# What a toxin's helical face asks of a small binder

The target is a toxin from Gammaproteobacteria, and the sequence here may be only one domain of it.

Target sequence: MHRIHKQHQAEQDLIDIWIYSCGNWGAIQADNYLDEAFKNIAENPEIGVNINYIRPGYLKYSVKEHIIFYRIQKSTIHIVRVLGNEMDYIQHL

The binder is an 85-residue minibinder that docks two helices, joined by a loop, against helical surface on the toxin. That surface is mixed. Trp18, Ile15, Ile19 and Cys22 offer greasy contact, Gly23 and Ala27 leave little side chain in the way, and Glu11, Asp16 and Asp31 bring negative charge.

Starting binder: SEAAEAAAAAKARLKRMLHEALRERIASGSLTPKQLRNVRKRLRDRLKRPEDYSEEARYWIRKSIRLISNALRASGGDDDDDDDD

Folding the sequences together gives this model.
């Protein structure tokens, strides 16, 4: 079973998402579905879509309003970024 | 277990980072009073399930609640008393 390691920038992304969703009534509460997405990736890291043509070794996994970007290194999954699904993520990778 | 302790420490670090992010956003004026009240309500709700968080994580959650309450008081607006316990 793979471990999840969230890089610093991903931790900041999650904090920003949480503050936004809590502060804006009616925003979808992202923390539950993102936590479930991390569990799904840990159990089956191959469910993400390979984006090697943009960033070698990266995968992306879409969940509701967000995309999780990660890399697999041995038994560890490195969560690099968590971005909104409408962003031009090339600039932010 | 060591894995459980590492997970708890990671959660506590995130709550400390959240506190620091709130402090910065309050200082820069980027959160409205309504947004601050909504965040505080969600933090209070999290404290109702204490088994989900370590003592250190709960400390940072309480600190964030107090930070928001102080900011709302300093703004001089009438608070909605319904969200104060």
């Amino acid at each position: 079973m793979h471990r999840i390691h969230k890089q610093h920038q991903a931790e900041q992304d999650l904090i920003d998402i949480w503050i936004y969703s809590c502060g804006n009534w009616g925003a979808i509460q992202a923390d539950n579905y993102l936590d479930e997405a991390f569990k799904n990736i840990a159990e089956n890291p191959e469910i993400g879509v390979n984006i090697n043509y943009i960033r070698p070794g990266y995968l992306k996994y879409s969940v509701k309003e967000h995309i999780i970007f990660y890399r697999i290194q041995k038994s560890t999954i490195h969560i690099v970024r968590v971005l909104g699904n409408e962003m031009d993520y090339i600039q932010h990778l | 277990s060591e894995a459980a302790e590492a997970a708890a420490a990671a959660k506590a670090r995130l709550k400390r980072m959240l506190h620091e992010a709130l402090r910065e956003r309050i200082a820069s004026g980027s959160l409205t009073p309504k947004q601050l009240r909504n965040v505080r309500k969600r933090l209070r709700d999290r404290l109702k399930r204490p088994e989900d968080y370590s003592e250190e994580a709960r400390y940072w959650i309480r600190k964030s609640i107090r930070l928001i309450s102080n900011a709302l008081r300093a703004s001089g607006g009438d608070d909605d008393d319904d969200d104060d316990d």

In the starting model, the binder's helix 1 lays Leu14, Met17, Leu18 and Leu22 along the site, with Arg13 paired to the target's Glu11 and Arg25 to its Asp16. Leu31 in the loop touches Ile19. Helix 2 adds Gln35, Asn38, Val39, Arg42, Leu43 and Arg46, mostly around Trp18, Cys22 and Gly23.

Nobody has measured binding here: the structures and the outcomes both come from computation. Each candidate is compared with the incumbent, the best design so far.

1. If we swap in the L18I variant, does the binder hold onto the target any differently? Yes, it is predicted to lose some hold, so the starting design stays the incumbent. Leu18 sits mid-helix 1 and touches the target's Ile15, Trp18 and Ile19. Ile18 keeps the first two but loses Ile19, and nearby Leu14 loses Glu11. Isoleucine is just as greasy, so the likely issue is its different shape.

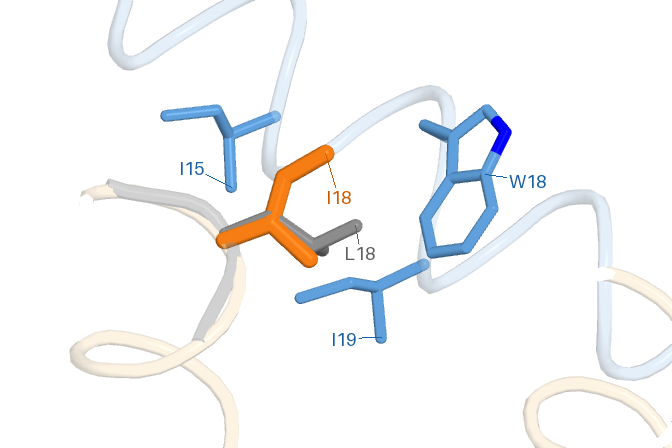
Close-up of L18I beside the target's Ile15, Trp18 and Ile19, with the old side chain gray, the new one orange and the target's residues blue. Throughout, dashed lines are the polar contacts of just the one model drawn; some don't hold up in repeat predictions, and the text doesn't count them.

2. Does the R13H/L18Y double substitution tend to improve or spoil binding to the target? It tends to spoil it, and the predicted drop is large; the incumbent stays. Arg13 had a salt bridge to the target's Glu11, and Leu18 had its greasy contacts. The model no longer places the variant reliably, so there are no new contacts to read. A bulky tyrosine may not fit where leucine did, but the two mutations can't be separated.

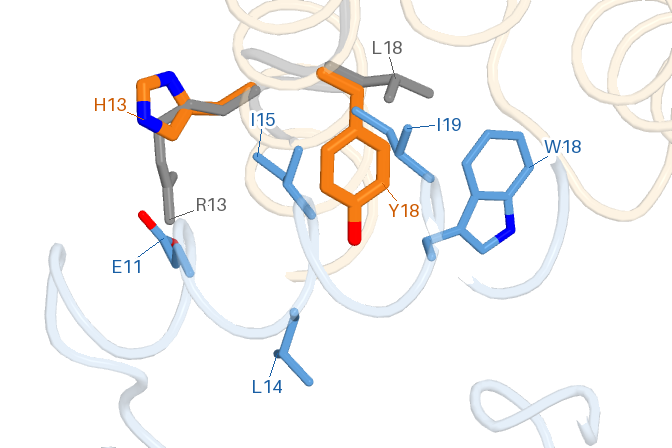
Close-up of R13H and L18Y, with the variant laid onto the earlier design's pose, near the target's Glu11, Ile15, Trp18 and Ile19.

3. So if we introduce A21R/R46Y, does binding go down? No, it is predicted to go up, and this pair becomes the new incumbent. On helix 1, Ala21 hardly met the target; Arg21 lies on Ile15 and Ile19 and forms a salt bridge with Asp16. On helix 2, Arg46 only touched Trp18, while Tyr46 keeps that contact and adds hydrogen bonds to Trp18 and Asp31. Positive charge facing Asp16 is a plausible help, though the pair shares the credit.

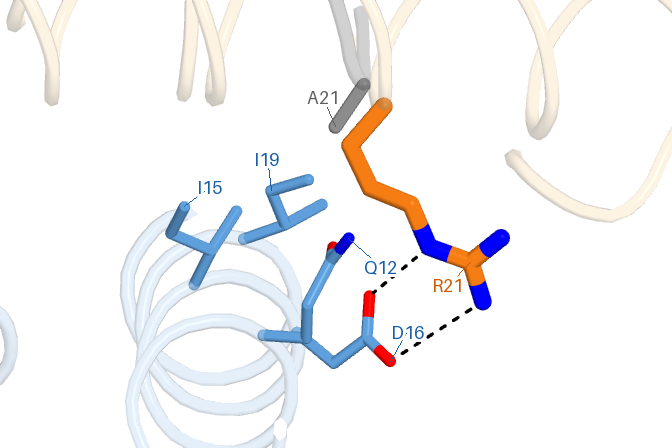
Close-up of A21R near the target's Gln12, Ile15, Asp16 and Ile19.

4. Does M17T turn this binder into a better or a worse one? Neither; it is predicted to stay comparable, and the incumbent is kept. Met17, on helix 1, touches the target's His8 and Ile15, and the shorter Thr17 reaches only Ile15. Asn38 also loses its hydrogen bond to the backbone of Gly23, while Asn38 and Val39 gain contact with Cys22. Those gains may offset the losses, so a long side chain doesn't look essential here.

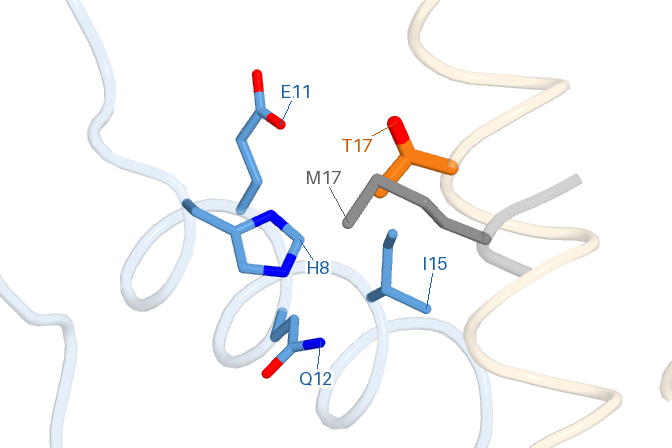
Close-up of M17T near the target's His8, Glu11, Gln12 and Ile15.

5. Does R42A improve, impair or maintain binding? It likely improves it, and the variant becomes the incumbent. Arg42, on helix 2, touched the target's Trp18, Cys22 and Ala27 and formed a salt bridge with Asp31. Ala42 keeps only Trp18 and Ala27. On contacts alone this looks like a loss, so they don't explain the gain. One possibility is that a small residue simply fits better in this spot.

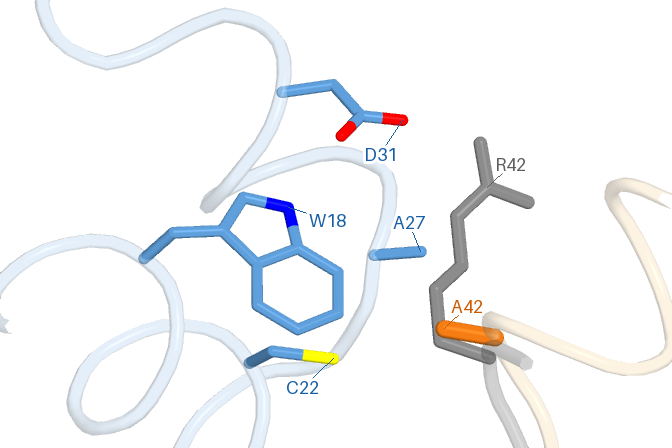
Close-up of R42A near the target's Trp18, Cys22, Ala27 and Asp31.

6. Would you keep the L14D/R21E variant or drop it? Drop it; binding is predicted to suffer. Both positions are on helix 1. Leu14 touched the target's Glu11, and Asp14 makes no lasting contact. Arg21 gave up its salt bridge with Asp16, and Glu21 touches only Ile15, although Arg25 picks up a bridge to Asp16. Adding negative charge beside Glu11 and Asp16 probably hurts, but the share owed to each mutation is unknown.

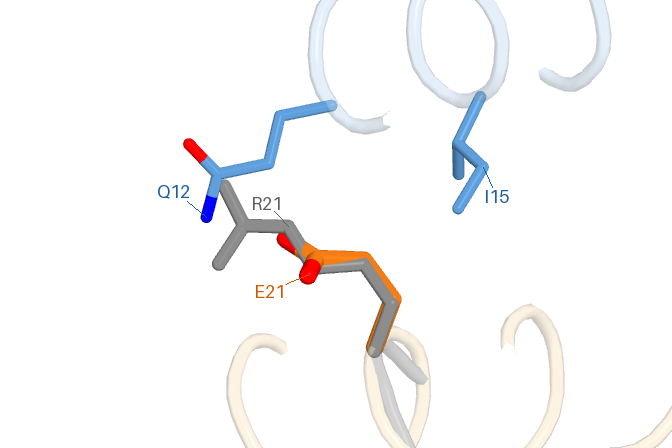
Close-up of R21E near the target's Gln12 and Ile15, with the old binder laid onto the new pose.

7. With L31Y in the loop, does the binder hold onto the target any differently? Yes, it is predicted to lose a great deal of hold, and the incumbent remains. Tyr31 still touches the target's Ile19, just as Leu31 did. Elsewhere, Leu14 loses Glu11 and Met17 loses His8, while Arg25 gains a salt bridge with Asp16. These shifts don't account for so large a fall. The larger, more polar ring may sit poorly in the loop, but that is a guess.

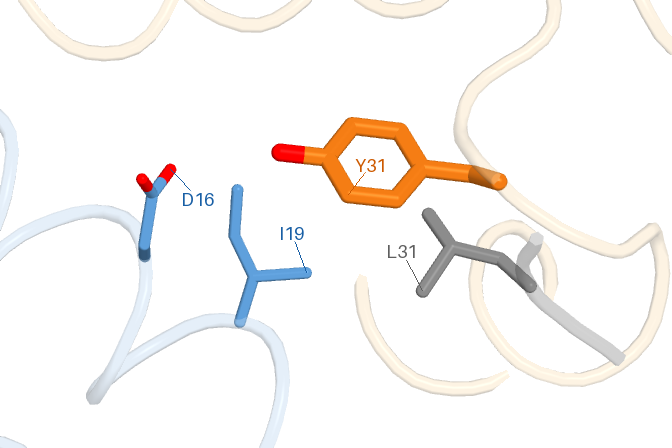
Close-up of L31Y near the target's Asp16 and Ile19.

8. Does A42M, on helix 2, tend to improve or spoil binding? It tends to spoil it, according to the prediction, so Ala42 stays in the incumbent. Met42 keeps Trp18 and Ala27 and adds Cys22, and neighboring Leu43 regains Trp18. More contact with the target, then, but a poorer result. The contacts can't say why; crowding by the larger side chain would fit, and would also fit the earlier result for arginine here.

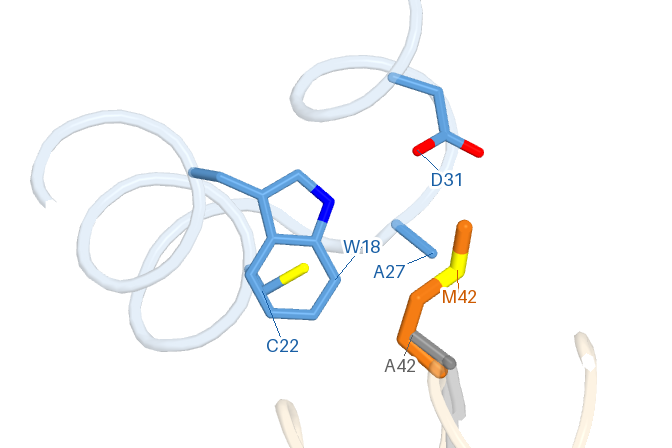
Close-up of A42M near the target's Trp18, Cys22, Ala27 and Asp31.

9. L18I returns, now on the updated incumbent: does binding go down? No, this time it is predicted to hold steady, and the incumbent is unchanged. Ile18 again keeps the target's Ile15 and Trp18 and loses Ile19. Around it, though, Val39 now reaches Ile19 and Arg25 pairs with Asp16, which may make up for the loss. The same mutation can matter less once its surroundings change.

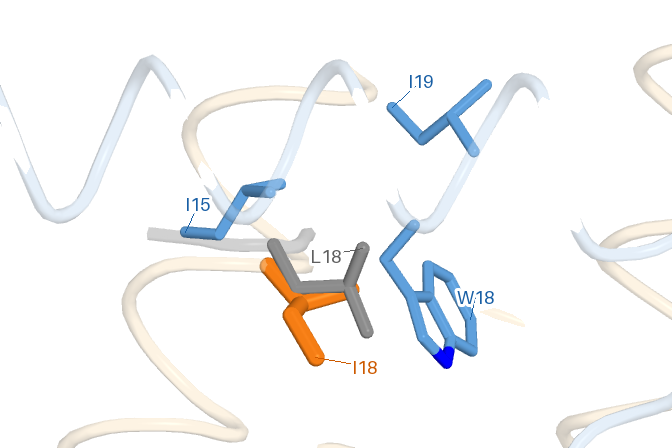
Close-up of L18I, in the updated design, near the target's Ile15, Trp18 and Ile19.

10. Does A27G make a better or a worse binder? Neither; the prediction is that it stays comparable, and the incumbent is kept. Residue 27 lies on helix 1, but neither the alanine nor the glycine has a steady contact with the target. Removing one small methyl group away from the interface gives the toxin little to notice.

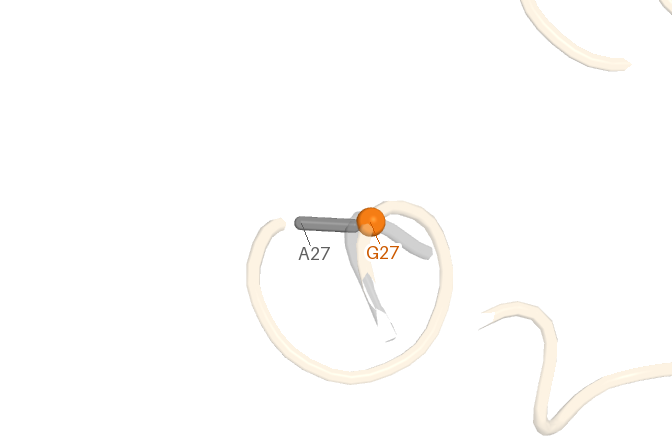
Close-up of A27G, with no target residue close enough to be drawn.

11. Does L14I improve, impair or maintain binding? It likely maintains it, so the incumbent stands. Leu14 touches the target's Glu11 from helix 1, and Ile14 does the same. The two side chains are equal in size and equally greasy, so it is reasonable that the model sees little between them.

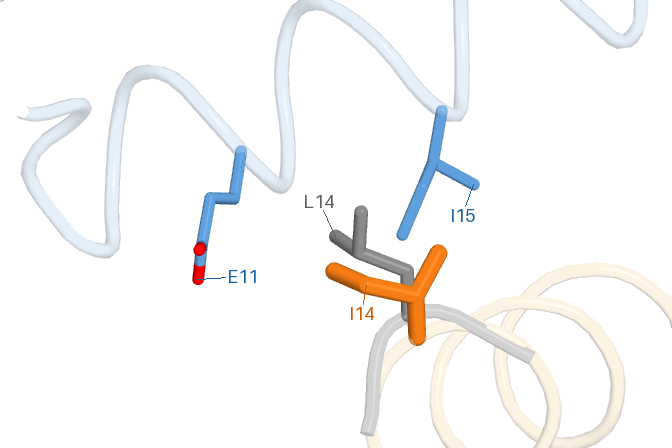
Close-up of L14I near the target's Glu11 and Ile15.

12. Would you keep the N38T/Y46W variant or drop it? Drop it; binding is predicted to suffer. Both positions are on helix 2. Asn38 hydrogen-bonded to the backbone of the target's Gly23, and Thr38 touches Gly23 and Cys22 without that bond. Tyr46 hydrogen-bonded to Trp18 and Asp31, and Trp46 only touches Trp18. Lost polar contacts are a fair suspect, but nothing here says which mutation matters more.

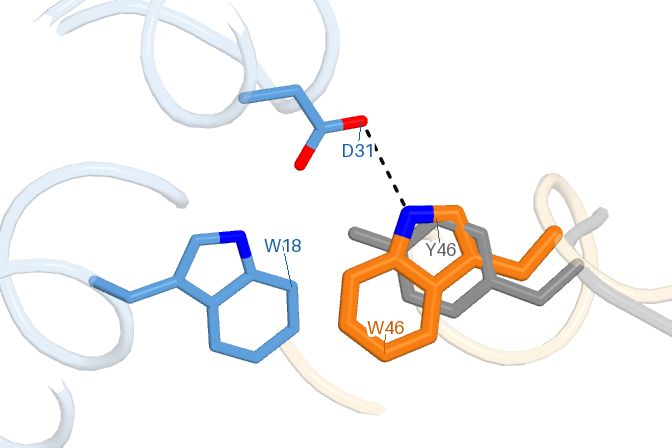
Close-up of Y46W near the target's Trp18 and Asp31.

13. If we swap in the L18D/N38Y variant, does the binder hold on any differently? Yes, it is predicted to lose hold badly, and the incumbent stays. Asp18 hardly meets Ile15, where Leu18 had touched Ile15, Trp18 and Ile19. Tyr38 touches Cys22 and Gly23 but drops the hydrogen bond to Gly23's backbone. The whole binder also shifts, with Arg13 leaving Glu11 for Asp31 and Asp35. A charged residue in a greasy patch is a likely culprit, though the mutations came together.

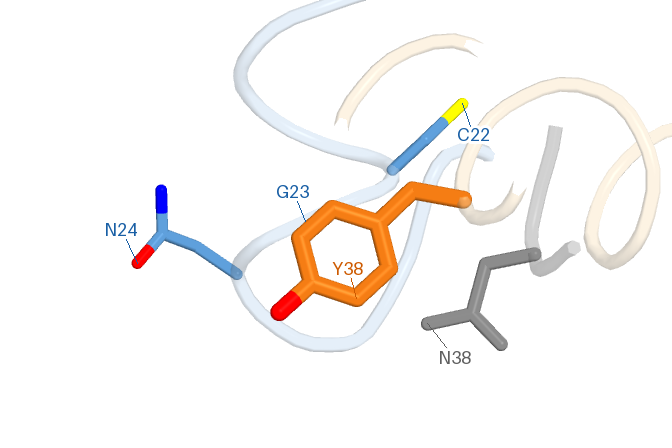
Close-up of N38Y near the target's Cys22, Gly23 and Asn24.

14. Does R13N/R25K, on helix 1, tend to improve or spoil binding? The prediction is that it does neither, and the incumbent holds. Asn13 gives up Arg13's salt bridge with the target's Glu11 and finds no steady replacement. Lys25 rests on Asp16 and Ile19, which Arg25 barely met. Lysine keeps the positive charge facing Asp16, which may balance the loss at 13.

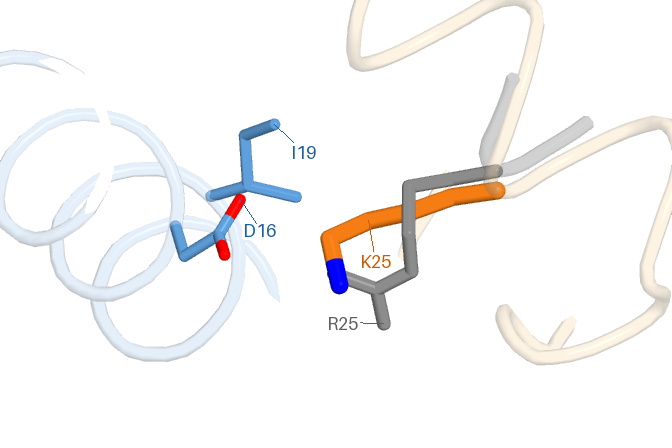
Close-up of R25K near the target's Asp16 and Ile19.

15. So if we introduce L14V/R21K, does binding go down? No, it is predicted to hold steady, and the incumbent stays. Val14 is shorter and loses the target's Glu11. Lys21 swaps Arg21's salt bridge with Asp16 for simple contact, adds a hydrogen bond to Gln12, and still touches Ile15 and Ile19. Arg25 takes up the bridge to Asp16. Positive charge stays near that aspartate, which probably helps explain the even result.

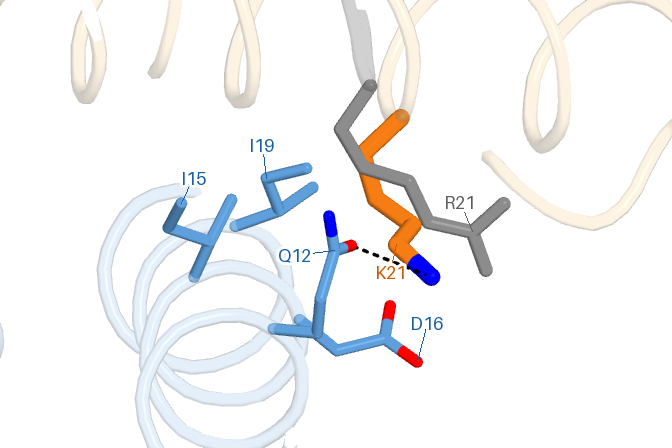
Close-up of R21K near the target's Gln12, Ile15, Asp16 and Ile19.

16. Does Y46R, on helix 2, give a better or a worse binder? Neither; it is predicted to stay comparable, so Tyr46 remains in the incumbent. Tyr46 touches the target's Trp18 and Asp31 and hydrogen-bonds to both. Arg46 gives up Trp18 but forms a salt bridge with Asp31. One favorable link to that aspartate seems to stand in for the other.

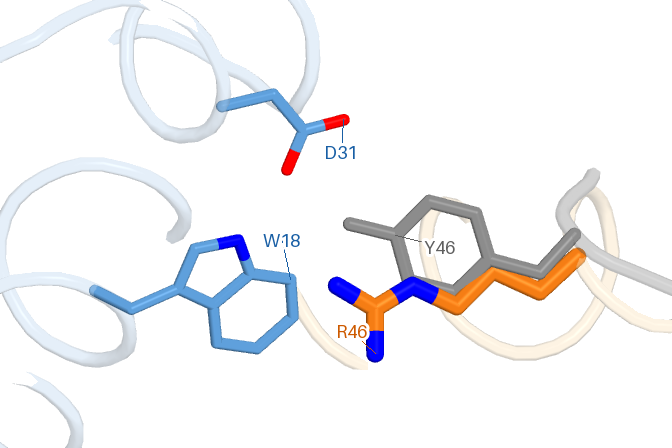
Close-up of Y46R near the target's Trp18 and Asp31.

17. Does L14R improve, impair or maintain binding? It likely improves it, and the variant becomes the incumbent. Leu14 touched only the target's Glu11, whereas Arg14 forms a salt bridge with Asp31. Arg25 also pairs with Asp16, and Val39 and Ala42 gain Ile19 and Cys22, while Met17, Arg21 and Leu31 each lose a contact. The new charge pairing is the most natural explanation.

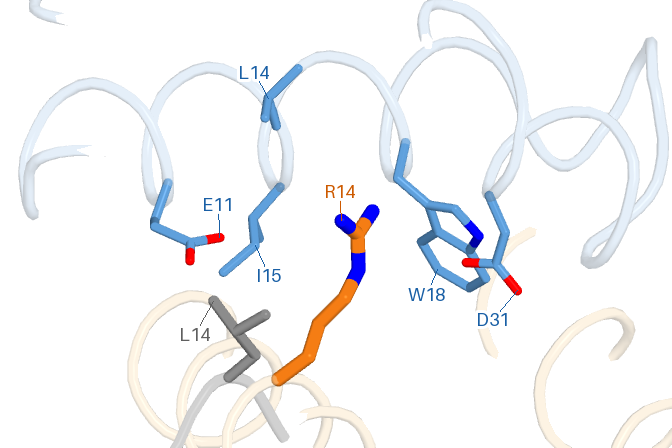
Close-up of L14R near the target's Glu11, Ile15, Trp18 and Asp31.

18. Would you keep the R14Q variant or drop it? Drop it; binding is predicted to suffer. Gln14 is polar but uncharged, so the salt bridge with the target's Asp31 goes, leaving only a faint brush with Ile15. Tyr46 also loses Ile28. This supports the idea that position 14 benefits from its charge, not just its polarity.

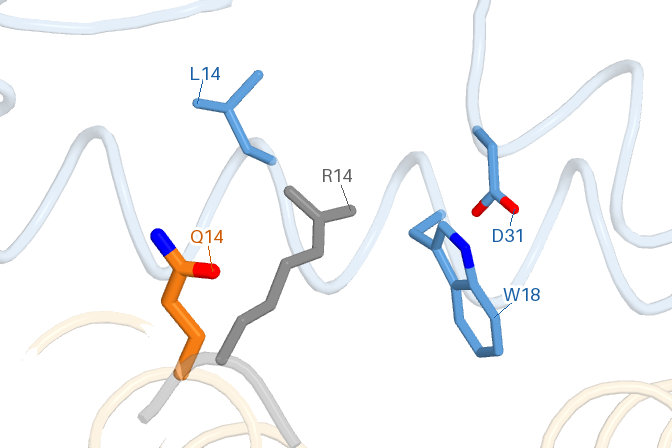
Close-up of R14Q near the target's Leu14, Trp18 and Asp31.

The best design is therefore the incumbent carrying L14R/A21R/R42A/R46Y, predicted to be far better than the start.

Final binder: SEAAEAAAAAKARRKRMLHERLRERIASGSLTPKQLRNVRKALRDYLKRPEDYSEEARYWIRKSIRLISNALRASGGDDDDDDDD

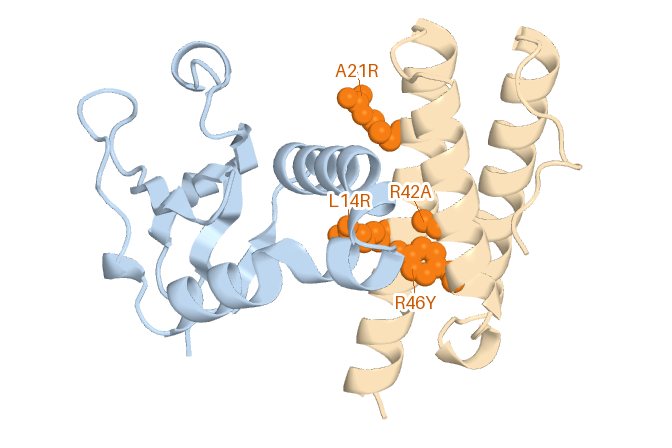
The whole final complex, target pale blue and binder pale orange, with the side chains that differ from the start as orange spheres.

What does this target want from a binder? The predictions favor a greasy core with positive charge around it. In helix 1, position 18 should stay greasy: leucine is the safe choice, isoleucine costs something or nothing depending on its surroundings, and the pairs that brought in tyrosine or aspartate fared very badly. Leu31 in the loop is best left alone.

Around that core, match the toxin's acids. Arginine at 14 can pair with Asp31, and glutamine is a poor stand-in. Arginine at 21 and 25 can serve Asp16, and lysine seems tolerated at both. Avoid acids on this face; the pair that put them at 14 and 21 was predicted to be worse.

On helix 2, position 42 favors small alanine over arginine or methionine, even though both reach more of the target. Position 46 wants a link to Asp31, from tyrosine or, about equally, arginine. Asn38 is worth keeping for its bond to Gly23, though the evidence comes only from paired mutations. Positions 17 and 27 look forgiving, at least for the one change tried at each.

The broader lesson is that counting contacts isn't enough: a side chain can touch more of the target and still make a design look worse.